The target is a DUF2185 domain-containing protein from Nitrospirota; "DUF" marks a domain of unknown function. The binder is an antibody Fv, a heavy-chain variable domain (VH) paired with a light-chain variable domain (VL). Nothing here was tested at the bench: the structures, and every effect on binding, are a model's predictions.

Target sequence: MHTWQFKEDRNLAVFCLRSIVKAGAVSLYGSHDSEDGMWQFLDGTEPTEPNAMIISLGEVVDLDPTVVELAGLPPGWYTMRSSRNDEWVFRKTERAGA

Starting design: VH: DVHLQESGPGLVKPSQSLSLTCYVTGYSITSKRFWTWIRQFPGNKLEWMGYIFKTGIAFYNPSLKNRISITRDTSKNQFFLKLNSVTAEDTASYYCAAGGYERAFTPYYWGQGTTLTVSS VL: QIVLTQSPAIMSASPGEKVTLTCSASSTVSNAFFYWYQQKPGSSPKLWIYSTDELDSGVPARFSGSGSGTSYSLTISSLEAEDGASYFCHQVSGNVTTFGGGTKLEIK

The predicted pose of the binder on its target:
């Protein structure tokens, strides 16, 4: 668990939720945007102004080391799981608004 | 090459609203950058006012939250600042700016700035 | 809410000297989101150092950044006349960003 597996370094800014960062909610959804390379780590709810939070990729992994398993998620893909103990399921993001 | 240019009235009376436009060329505001307003007071102090992302999510400086709005018009490639209930303390140079690098969550491309004076 | 304090507000030094500018934070900040800007008169600020110690493209190698927690520094190993400018530290925490008050570096 001490090998960094992401291509991006620990200082990369990512979107997360205050519930995950401050209140112990579990990361249940991840995405890697095809256009800007942005990572999101969410609890199944949508990011909005009150709940969205910018943190570093390293901080997300420190909070939940199982997130490192998403390092292989390609740009334009998303992933979900039902709980912390379930496996991540990778899916290609369907074209929206294309 | 990204270019940002501020435009506004130059002079606003106390208690009125300040409205500024940022004209963006060389880059689409629907692309991957965040967009922001920063002001610089007489005496050179910088103050971040707020960000708006491609998704439409905005974050505001808490000291301004009740009187600030940042919006965009993607068809015109422009974004806007509205600041309500201005006072003389809002006199400053106003910059629009955008994030530059994936790793650098900070304003990178800056406009030239436009001076706004609040005076009765 | 984090206050960044830069002092002195004005510093003078001669070409060839080593110069260190400091920035103190009122509470711990993230190295990932700590930055330095350079601003010359009549110009907008320019990103100079990001993530504490990463030089932006085109920044001369004589510049370096360091620090952690509440104490950060920008160092110029051998001052050049062109380095005369105001330098601002900047950080992001909790989606809120703040700037230091700046240090104006004057070349003797």
């Amino acid at each position: 668990m001490h090998t960094w597996q992401f291509k991006e370094d620990r200082n990369l800014a990512v979107f997360c939720l205050r519930s995950i960062v401050k209140a112990g909610a579990v990361s249940l959804y991840g995405s890697h945007d095809s256009e800007d390379g942005m990572w999101q780590f969410l609890d199944g709810t949508e990011p909005t102004e009150p709940n969205a939070m910018i943190i570093s990729l390293g901080e997300v992994v420190d909070l939940d080391p199982t997130v490192v398993e998403l390092a292989g998620l390609p740009p334009g893909w998303y992933t979900m799981r039902s709980s912390r103990n379930d496996e991540w399921v990778f899916r290609k993001t369907e074209r929206a608004g294309a | 090459d990204v270019h940002l240019q501020e435009s506004g009235p130059g002079l606003v009376k106390p208690s009125q609203s300040l409205s500024l436009t940022c004209y963006v060329t060389g880059y689409s505001i629907t692309s991957k950058r965040f967009w922001t307003w920063i002001r610089q007071f007489p005496g050179n102090k910088l103050e971040w006012m707020g960000y708006i992302f491609k998704t439409g999510i905005a974050f505001y400086n808490p000291s301004l939250k009740n009187r600030i709005s940042i919006t965009r018009d993607t068809s015109k490639n422009q974004f806007f600042l509205k600041l309500n209930s201005v006072t003389a303390e809002d006199t400053a140079s106003y910059y629009c700016a955008a994030g530059g690098y994936e790793r650098a969550f900070t304003p990178y491309y800056w406009g030239q700035g436009t001076t706004l004076t609040v005076s009765s | 809410q984090i206050v960044l304090t830069q002092s002195p507000a004005i510093m003078s030094a001669s070409p060839g000297e080593k110069v260190t500018l400091t920035c103190s934070a009122s509470s711990t900040v993230s190295n990932a989101f700590f930055y330095w800007y350079q601003q010359k008169p009549g110009s907008s600020p320019k990103l100079w150092i990001y993530s504490t110690d990463e030089l932006d493209s085109g920044v001369p190698a004589r510049f370096s950044g360091s620090g952690s927690g509440t104490s950060y520094s920008l160092t110029i190993s051998s001052l050049e006349a062109e380095d005369g400018a105001s330098y601002f530290c900047h950080q992001v925490s909790g989606n809120v960003t703040t700037f230091g008050g700046g240090t104006k570096l004057e070349i003797k």

Residues are numbered sequentially along each chain as shown, not by an antibody numbering scheme.

The site on the target has a greasy middle and an acidic rim. Ala13, Phe15, Met38, Ile54 and Ile55 lie in strands and offer nonpolar surface. Around them sit Asp9, Asp33, Glu35, Asp36, Glu49 and Glu59, all acidic, along with the polar Asn11 and the basic Arg18.

In the starting design, VH reaches the middle with Phe53, which packs against Phe15 and Ile54, and Phe105, which packs against Ala13 and Ile54. Phe59 rests on Ala52, and Ile57 on Pro47 and Thr48. Two lysines meet the rim: Lys54 forms a salt bridge with Glu35, while Lys32 hydrogen-bonds to the backbone of Glu35 and lies against Asp36. From VL, Phe33 packs against Ala13, Ile55 and Ser56, Ala32 and Ser51 both touch Asn11, and Asn95 lies on Met53 and hydrogen-bonds to the backbone of Ala52 and Ile54.

Each candidate below is made from the running best at that point, and replaces it only if it is predicted to bind better.

## VH Phe53Leu with VL Ser51Gly

This candidate trims an aromatic side chain in CDR-H2 and removes a small polar one in CDR-L2. The pair is expected to hurt binding, so the starting design remains the running best. Before the edits, Phe53 packs against the target's Phe15 and Ile54, and Ser51 touches Asn11. Afterwards the model finds no placement it trusts for either new residue, so the contacts cannot say which edit matters.

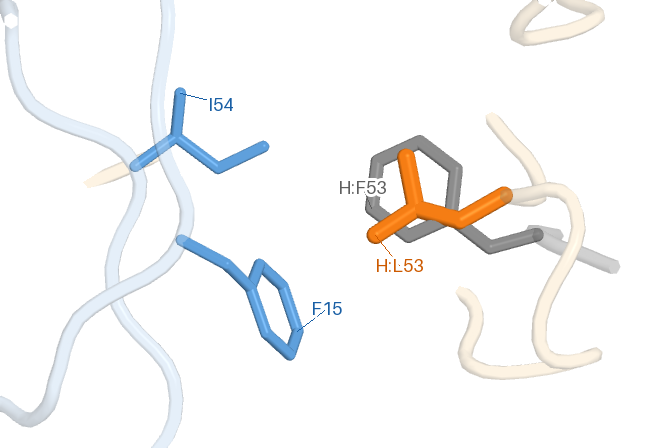
VH Phe53Leu near the target's Phe15 and Ile54, with the old side chain in gray, the new one in orange and the target's residues in blue. Dashes in these pictures mark polar contacts in a single prediction; some don't hold up in repeat predictions, and the text doesn't count them.

## VH Ser31Arg

A long, positively charged side chain takes the place of a small serine in CDR-H1. Predicted affinity is essentially unchanged, and the running best stays. Neither Ser31 nor Arg31 holds a steady contact with the target. VH Phe59 and VL Phe33 both pick up packing on Ile54, but with no visible gain. Charge alone probably counts for little when the side chain does not settle against an acidic partner.

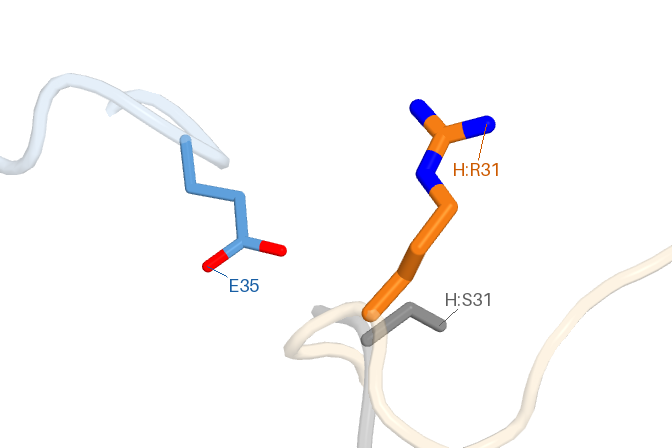
VH Ser31Arg, with the target's Glu35 nearby.

## VH Arg103Phe

Here a charged residue in CDR-H3 becomes a large aromatic one. Predicted affinity decreases sharply, and the running best is kept. Arg103 makes no steady contact with the target beforehand, and Phe103 has no trustworthy placement. The contacts therefore do not explain the size of the loss.

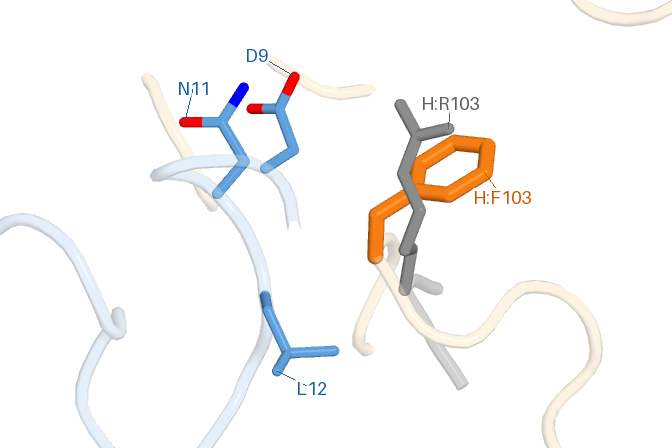
VH Arg103Phe, with the target's Asp9, Asn11 and Leu12.

## VH Ala104Ser with VL Val92Leu

One edit adds a hydroxyl in CDR-H3; the other lengthens a nonpolar side chain in CDR-L3. Together they are expected to help, and this candidate becomes the running best. Ala104 and Val92 have no steady target contacts. Ser104 now grazes Asn11 and Ala13, while Leu92 packs on Ile54. Elsewhere, VH Phe105 gains Met38 and VL Phe33 gains Ile54. Extra nonpolar contact with the greasy middle may account for the gain, though the two edits are not separated.

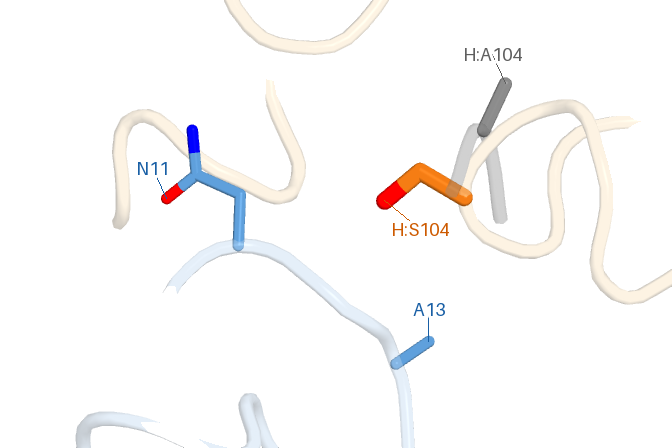
VH Ala104Ser, with the target's Asn11 and Ala13.

## VH Arg33His with VL Phe33Tyr

Both edits fall at position 33 of their own chains, in CDR-H1 and CDR-L1. The candidate is expected to hurt binding badly and is not carried forward. In the running best, VH Arg33 forms salt bridges with Asp33 and Asp36 and packs on Met38, while VL Phe33 packs against Ala13, Ile54, Ile55 and Ser56. Neither replacement is placed with confidence. Tyrosine's hydroxyl may sit poorly in a mostly nonpolar pocket, but the loss cannot be assigned to one edit.

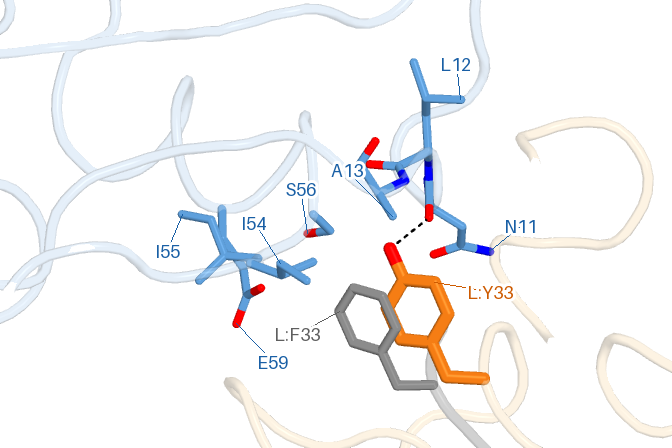
VL Phe33Tyr, among the target's Asn11, Leu12, Ala13, Ile54, Ile55, Ser56 and Glu59.

## VL Leu92Ile with VL Asn95Ile

Two CDR-L3 residues become isoleucine. Predicted affinity decreases, and the running best stands. Leu92 had packed on Ile54; Ile92 holds nothing steadily. Asn95 had hydrogen-bonded to the backbone of Ala52 and Ile54; Ile95 packs on Met53 and Ile54 instead. The backbone of VL Gly94 gains a hydrogen bond to the backbone of Ile54, while VH Phe53 loses its packing there. A likely factor is that isoleucine's side chain cannot hydrogen-bond, although both edits may contribute.

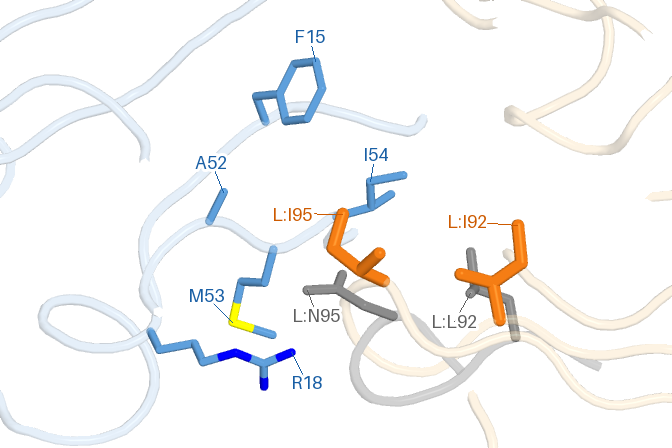
VL Leu92Ile and Asn95Ile, with the target's Phe15, Arg18, Ala52, Met53 and Ile54.

## VL Asn95Thr

The same CDR-L3 position now receives a small polar side chain. No real change in affinity is predicted, and the running best is retained. Asn95's hydrogen bonds to the backbone of Ala52 and Ile54 give way to one between Thr95 and Arg18. VH Lys54 also gains a salt bridge with Asp36, and the backbone of VL Gly94 bonds to that of Ile54. Threonine can still hydrogen-bond, which may be why it is tolerated.

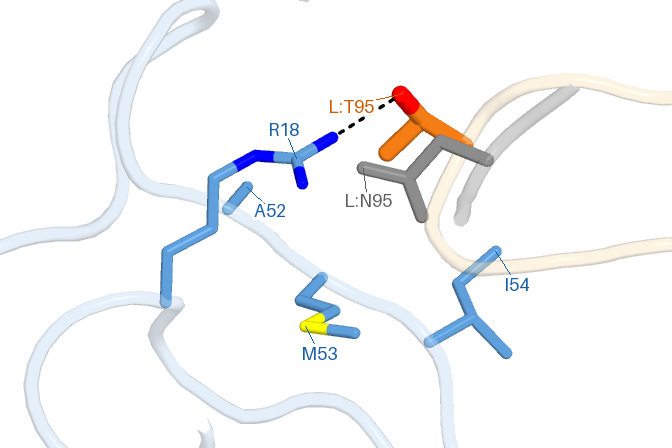
VL Asn95Thr, with the target's Arg18, Ala52, Met53 and Ile54.

## VH Phe53Leu

This CDR-H2 edit appears again, now alone and on the newer running best. It is expected to help, and the candidate becomes the running best. Phe53 packs on Phe15 and Ile54, whereas Leu53 keeps only Phe15. Around it, VH Lys54 exchanges its salt bridge with Glu35 for two, with Asp33 and Asp36, and VH Ser104 hydrogen-bonds to the backbone of Asn11. The smaller leucine may leave room for these polar contacts. Its earlier failure came alongside VL Ser51Gly and on a different background, so the two results do not conflict.

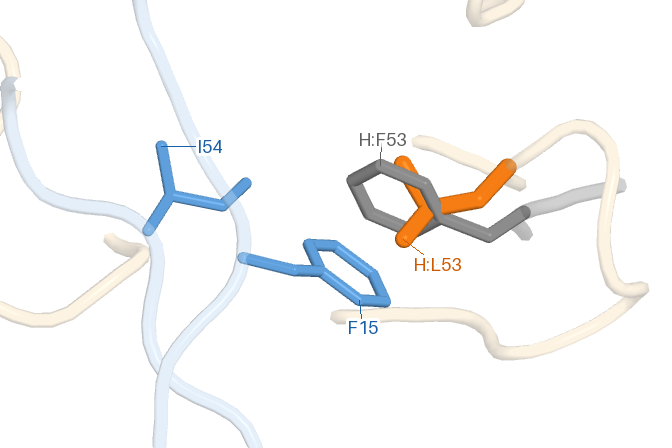
VH Phe53Leu on the newer background, with the target's Phe15 and Ile54.

## VL Ala32Asn

A tiny nonpolar residue in CDR-L1 becomes a larger polar one. Predicted affinity falls steeply, and the running best is unchanged. Ala32 simply packs on Asn11. Asn32 keeps that contact, adds Ser56 and hydrogen-bonds to it, so locally it seems to gain. Yet VH Ile57 loses Thr48, VL Phe33 loses Ile54 and VL Ser51 loses Asn11. The added bulk may disturb its neighbors more than the new bond repays.

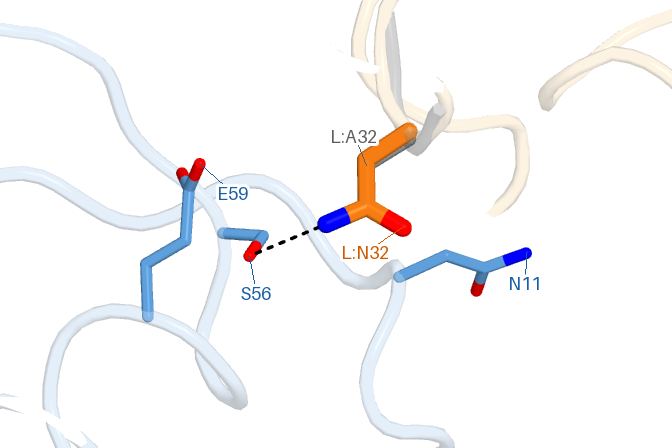
VL Ala32Asn, with the target's Asn11, Ser56 and Glu59.

## VH Arg33Val with VH Tyr101Val

Two large side chains, one in CDR-H1 and one in CDR-H3, shrink to valine. The pair is expected to help, and this candidate becomes the running best. By this stage Arg33 no longer holds a steady contact; Val33 packs on Asp36 and Met38. Tyr101 packs on Leu12, Asp36, Gly37 and Met38 and hydrogen-bonds to the backbone of Asp36. Val101 gives up that bond and Asp36 but keeps the other three. Nonpolar valine plausibly suits Met38, though the share owed to each edit is unknown.

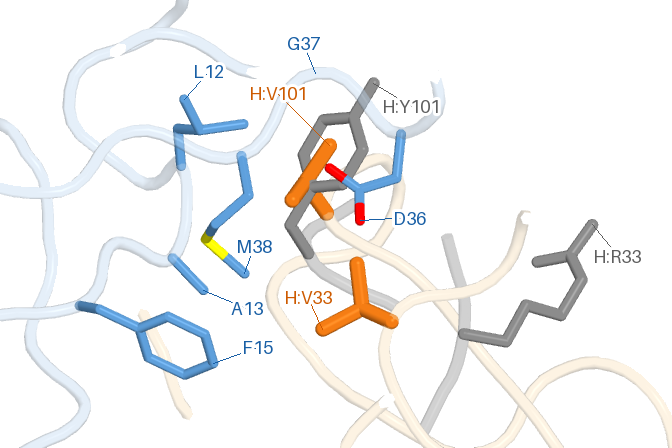
VH Arg33Val and Tyr101Val, around the target's Leu12, Ala13, Phe15, Asp36, Gly37 and Met38.

## VH Lys54Arg with VH Phe59Ala

In CDR-H2, one positive residue replaces another and an aromatic ring is cut back to a methyl group. Binding is expected to suffer greatly, and the candidate is set aside. Lys54 forms salt bridges with Asp33, Glu35 and Asp36; Arg54 keeps the two aspartates but not Glu35. Phe59 packs on Glu49, and Ala59 touches nothing steadily. VH Tyr51 also loses Ile54, and VH Ile57 loses Thr48. Alanine is probably too small to replace the ring's packing, but the arginine edit may share the blame.

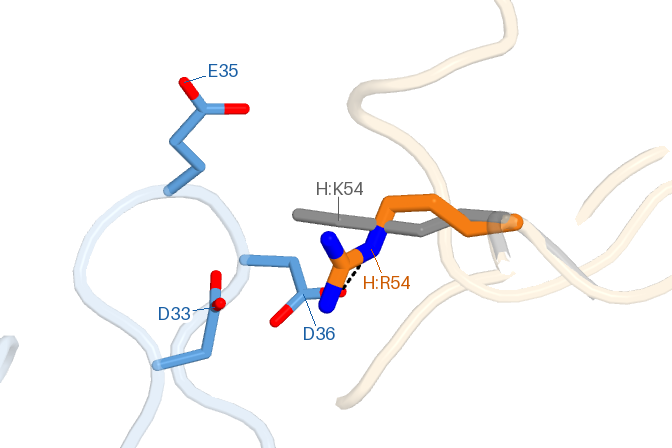
VH Lys54Arg, facing the target's Asp33, Glu35 and Asp36.

## VH Tyr51Ile with VL Ser51Asp

The edits sit at position 51 of each chain, in CDR-H2 and CDR-L2. Predicted affinity decreases, leaving the running best in place. Tyr51 packs on Ile54, a contact Ile51 does not keep, perhaps because it is smaller. VL Asp51 still touches Asn11, as Ser51 did. VH Phe105 gains Met38, and VL Glu54 no longer sits close to the like-charged Asp9. These apparent improvements do not rescue the pair.

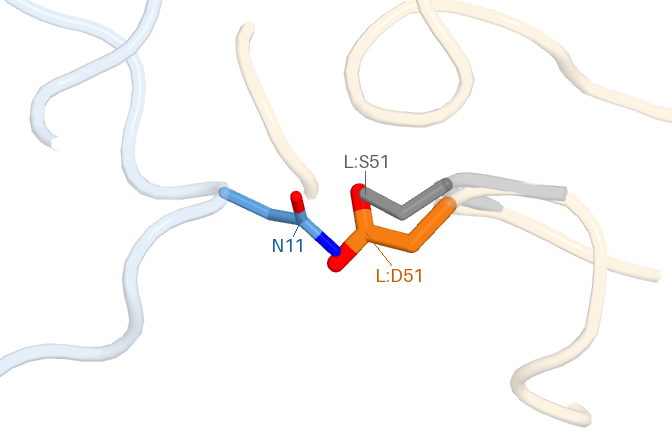
VL Ser51Asp, beside the target's Asn11.

## VH Val101Met with VL Ser30Asn

A longer nonpolar side chain enters CDR-H3, and a larger polar one enters CDR-L1. The predicted effect is close to nil, so the running best does not change. Val101 packs on Leu12, Gly37 and Met38; Met101 keeps Met38 but trades the others for Ala13 and Val14. VL Ser30 only brushes Glu59, while Asn30 hydrogen-bonds to it. VH Phe59 gains Ala52, but VH Tyr51 loses Ile54 and VH Phe105 loses Ala13. Gains and losses may roughly cancel.

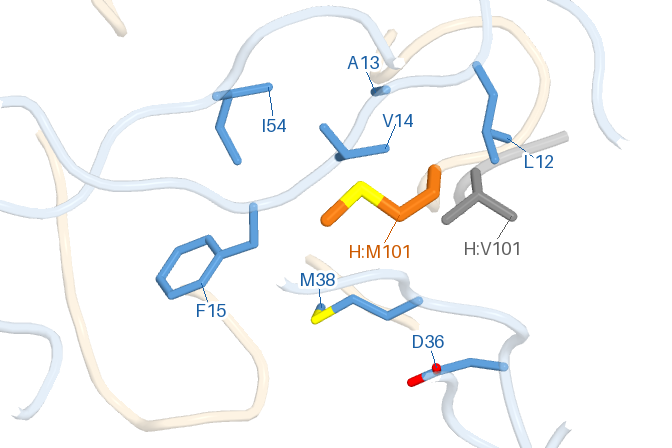
VH Val101Met, with the target's Leu12, Ala13, Val14, Phe15, Asp36, Met38 and Ile54.

## VH Ser31Gln

Position 31 of CDR-H1 is edited again, this time to a longer, uncharged polar residue. Predicted affinity holds level, and the running best remains. Ser31 lightly touches Glu35 and Asp36; Gln31 reaches only Asp36, just as lightly. With so little contact before or after, a small effect is unsurprising.

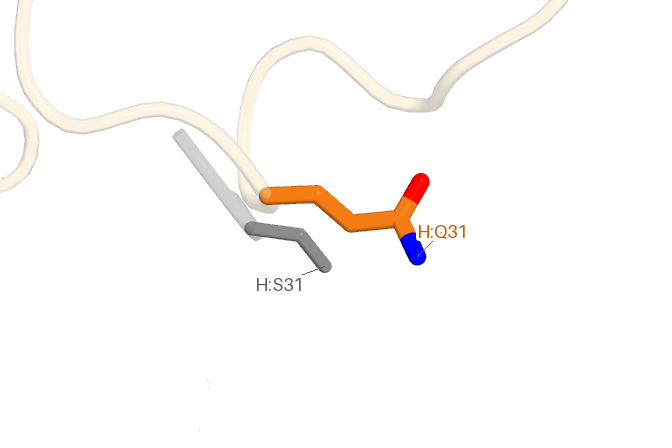
VH Ser31Gln, with no target residue close enough to be drawn.

## VH Tyr51Phe with VH Ile57Asp

Within CDR-H2, a tyrosine loses its hydroxyl and a nonpolar residue becomes acidic. The candidate is expected to hurt binding severely, and the running best is kept. Phe51 still packs on Ile54, as Tyr51 did. Ile57, by contrast, packs on Pro47, Thr48 and Glu49, and Asp57 keeps none of them. A negative charge is probably unwelcome beside Glu49, though the pair leaves Tyr51Phe's own effect untested.

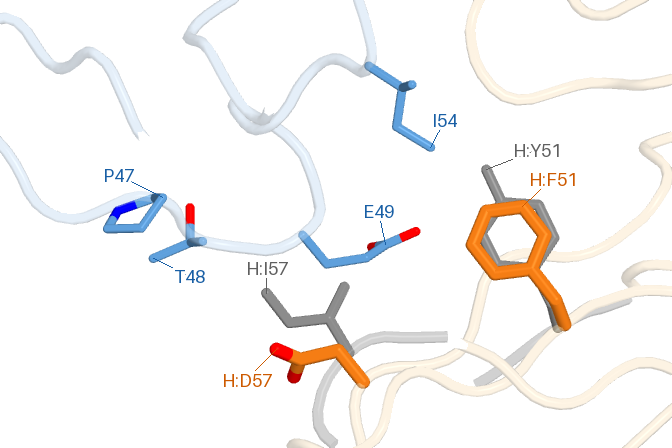
VH Tyr51Phe and Ile57Asp, with the target's Pro47, Thr48, Glu49 and Ile54.

## VH Lys54Asn with VL Ala32Gln

A positive charge leaves CDR-H2, and a long polar side chain enters CDR-L1. Predicted affinity drops heavily, and the edits are not carried forward. Lys54's salt bridges with Asp33, Glu35 and Asp36 shrink to one hydrogen bond between Asn54 and Asp36. Gln32 packs on Asn11 and Ser56, where Ala32 touched only Asn11. VH Phe59 gains Ala52, VL Ser51 hydrogen-bonds to Asn11, the backbone of VL Gly94 bonds to Arg18, and VL Glu54 is no longer near Asp9; VH Tyr51 loses Ile54. Neutral asparagine cannot replace lysine's charge, a likely part of the loss.

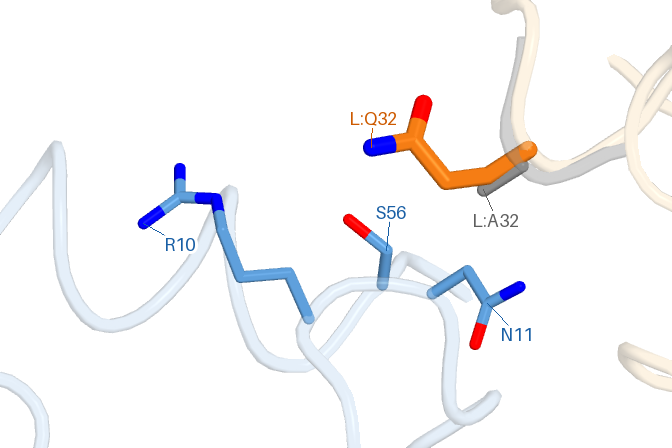
VL Ala32Gln, with the target's Arg10, Asn11 and Ser56.

## VH Ile57Val with VH Phe105Leu

Two nonpolar side chains, in CDR-H2 and CDR-H3, are each made smaller. Together they are expected to hurt, and the running best holds. Val57 keeps Thr48 and Glu49 but loses Pro47. Leu105 still packs on Ala13 and Ile54, like Phe105 before it. VH Lys65 even gains a salt bridge with Glu49. Smaller side chains may simply cover less nonpolar surface, but which reduction costs more is unresolved.

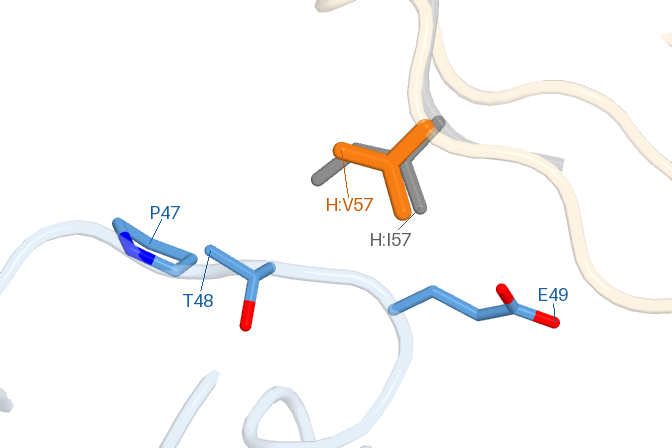
VH Ile57Val, with the target's Pro47, Thr48 and Glu49.

## VH Lys54Tyr with VH Phe59Tyr

Tyrosine enters CDR-H2 at two positions. Predicted affinity decreases, and the running best is again retained. Lys54's three salt bridges disappear, and Tyr54 packs on Phe15 instead. Tyr59 keeps Phe59's packing on Glu49 and adds a hydrogen bond to its backbone. VH Tyr51 loses Ile54, and VH Val101 loses Leu12. Losing the positive charge opposite three acids is the likeliest cost, although the edits are not tested apart.

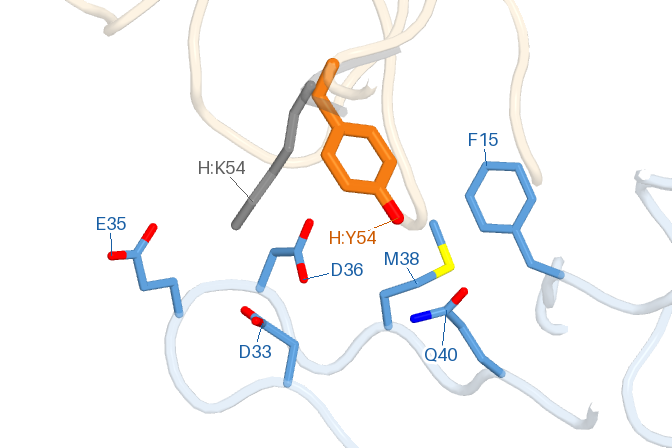
VH Lys54Tyr, with the target's Phe15, Asp33, Glu35, Asp36, Met38 and Gln40.

## The overall best

The best design overall is the candidate that introduced VH Arg33Val and Tyr101Val. It also carries VH Phe53Leu, VH Ala104Ser and VL Val92Leu. Its predicted affinity is far better than the starting design's, and the model is confident of its interface.

Final design: VH: DVHLQESGPGLVKPSQSLSLTCYVTGYSITSKVFWTWIRQFPGNKLEWMGYILKTGIAFYNPSLKNRISITRDTSKNQFFLKLNSVTAEDTASYYCAAGGVERSFTPYYWGQGTTLTVSS VL: QIVLTQSPAIMSASPGEKVTLTCSASSTVSNAFFYWYQQKPGSSPKLWIYSTDELDSGVPARFSGSGSGTSYSLTISSLEAEDGASYFCHQLSGNVTTFGGGTKLEIK

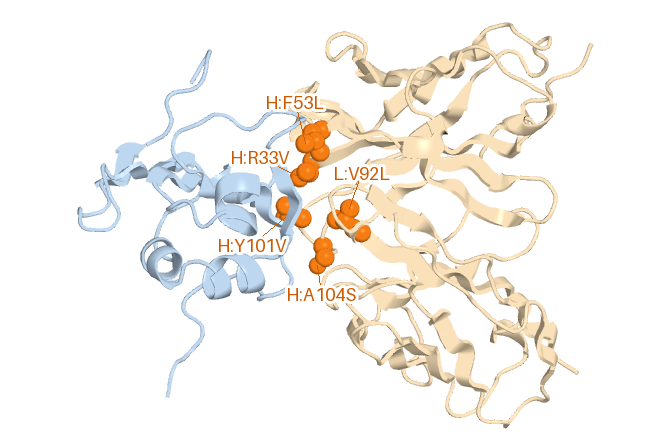
The whole final complex, with the target in pale blue, the binder in pale orange and the side chains that differ from the start as orange spheres.

## What this target wants from a binder

The predictions favor a binder that covers the greasy middle with well-sized nonpolar side chains and meets the acidic rim with positive charge. Lys54 of VH is the clearest charged position, bridging Asp33, Glu35 and Asp36. Every candidate that replaces it is predicted to lose, though always alongside a second edit.

In the middle, leucine at VH position 53 is favored over phenylalanine on the later background, the only one where it is tested alone. Valines at VH 33 and 101 are favored as a pair, and methionine at 101 looks tolerable. Leucine at VL 92 arrives in a winning pair, and isoleucine there appears in a losing one. Phenylalanine at VH 59 and 105 and at VL 33, and isoleucine at VH 57, are best left alone: each replacement tried belongs to a losing pair, so the advice is cautious. The same caution covers Tyr51 of VH and Ser51 of VL.

VL position 95 seems to want a side chain that can hydrogen-bond, since threonine matches asparagine while isoleucine appears in a losing pair. VL position 32 should stay small: asparagine alone is strongly disfavored, and glutamine fares badly in a pair. VH position 31 accepts arginine or glutamine with little effect, so it offers freedom but little leverage.

The main things to avoid are acidic side chains near Glu49, loss of the positive charge at VH 54, and added bulk at VL 32. Arg103 of VH also deserves to be kept, since changing it to phenylalanine is predicted to be very costly for reasons the contacts do not show. A new hydrogen bond is no guarantee of improvement; what happens to the neighboring contacts matters too.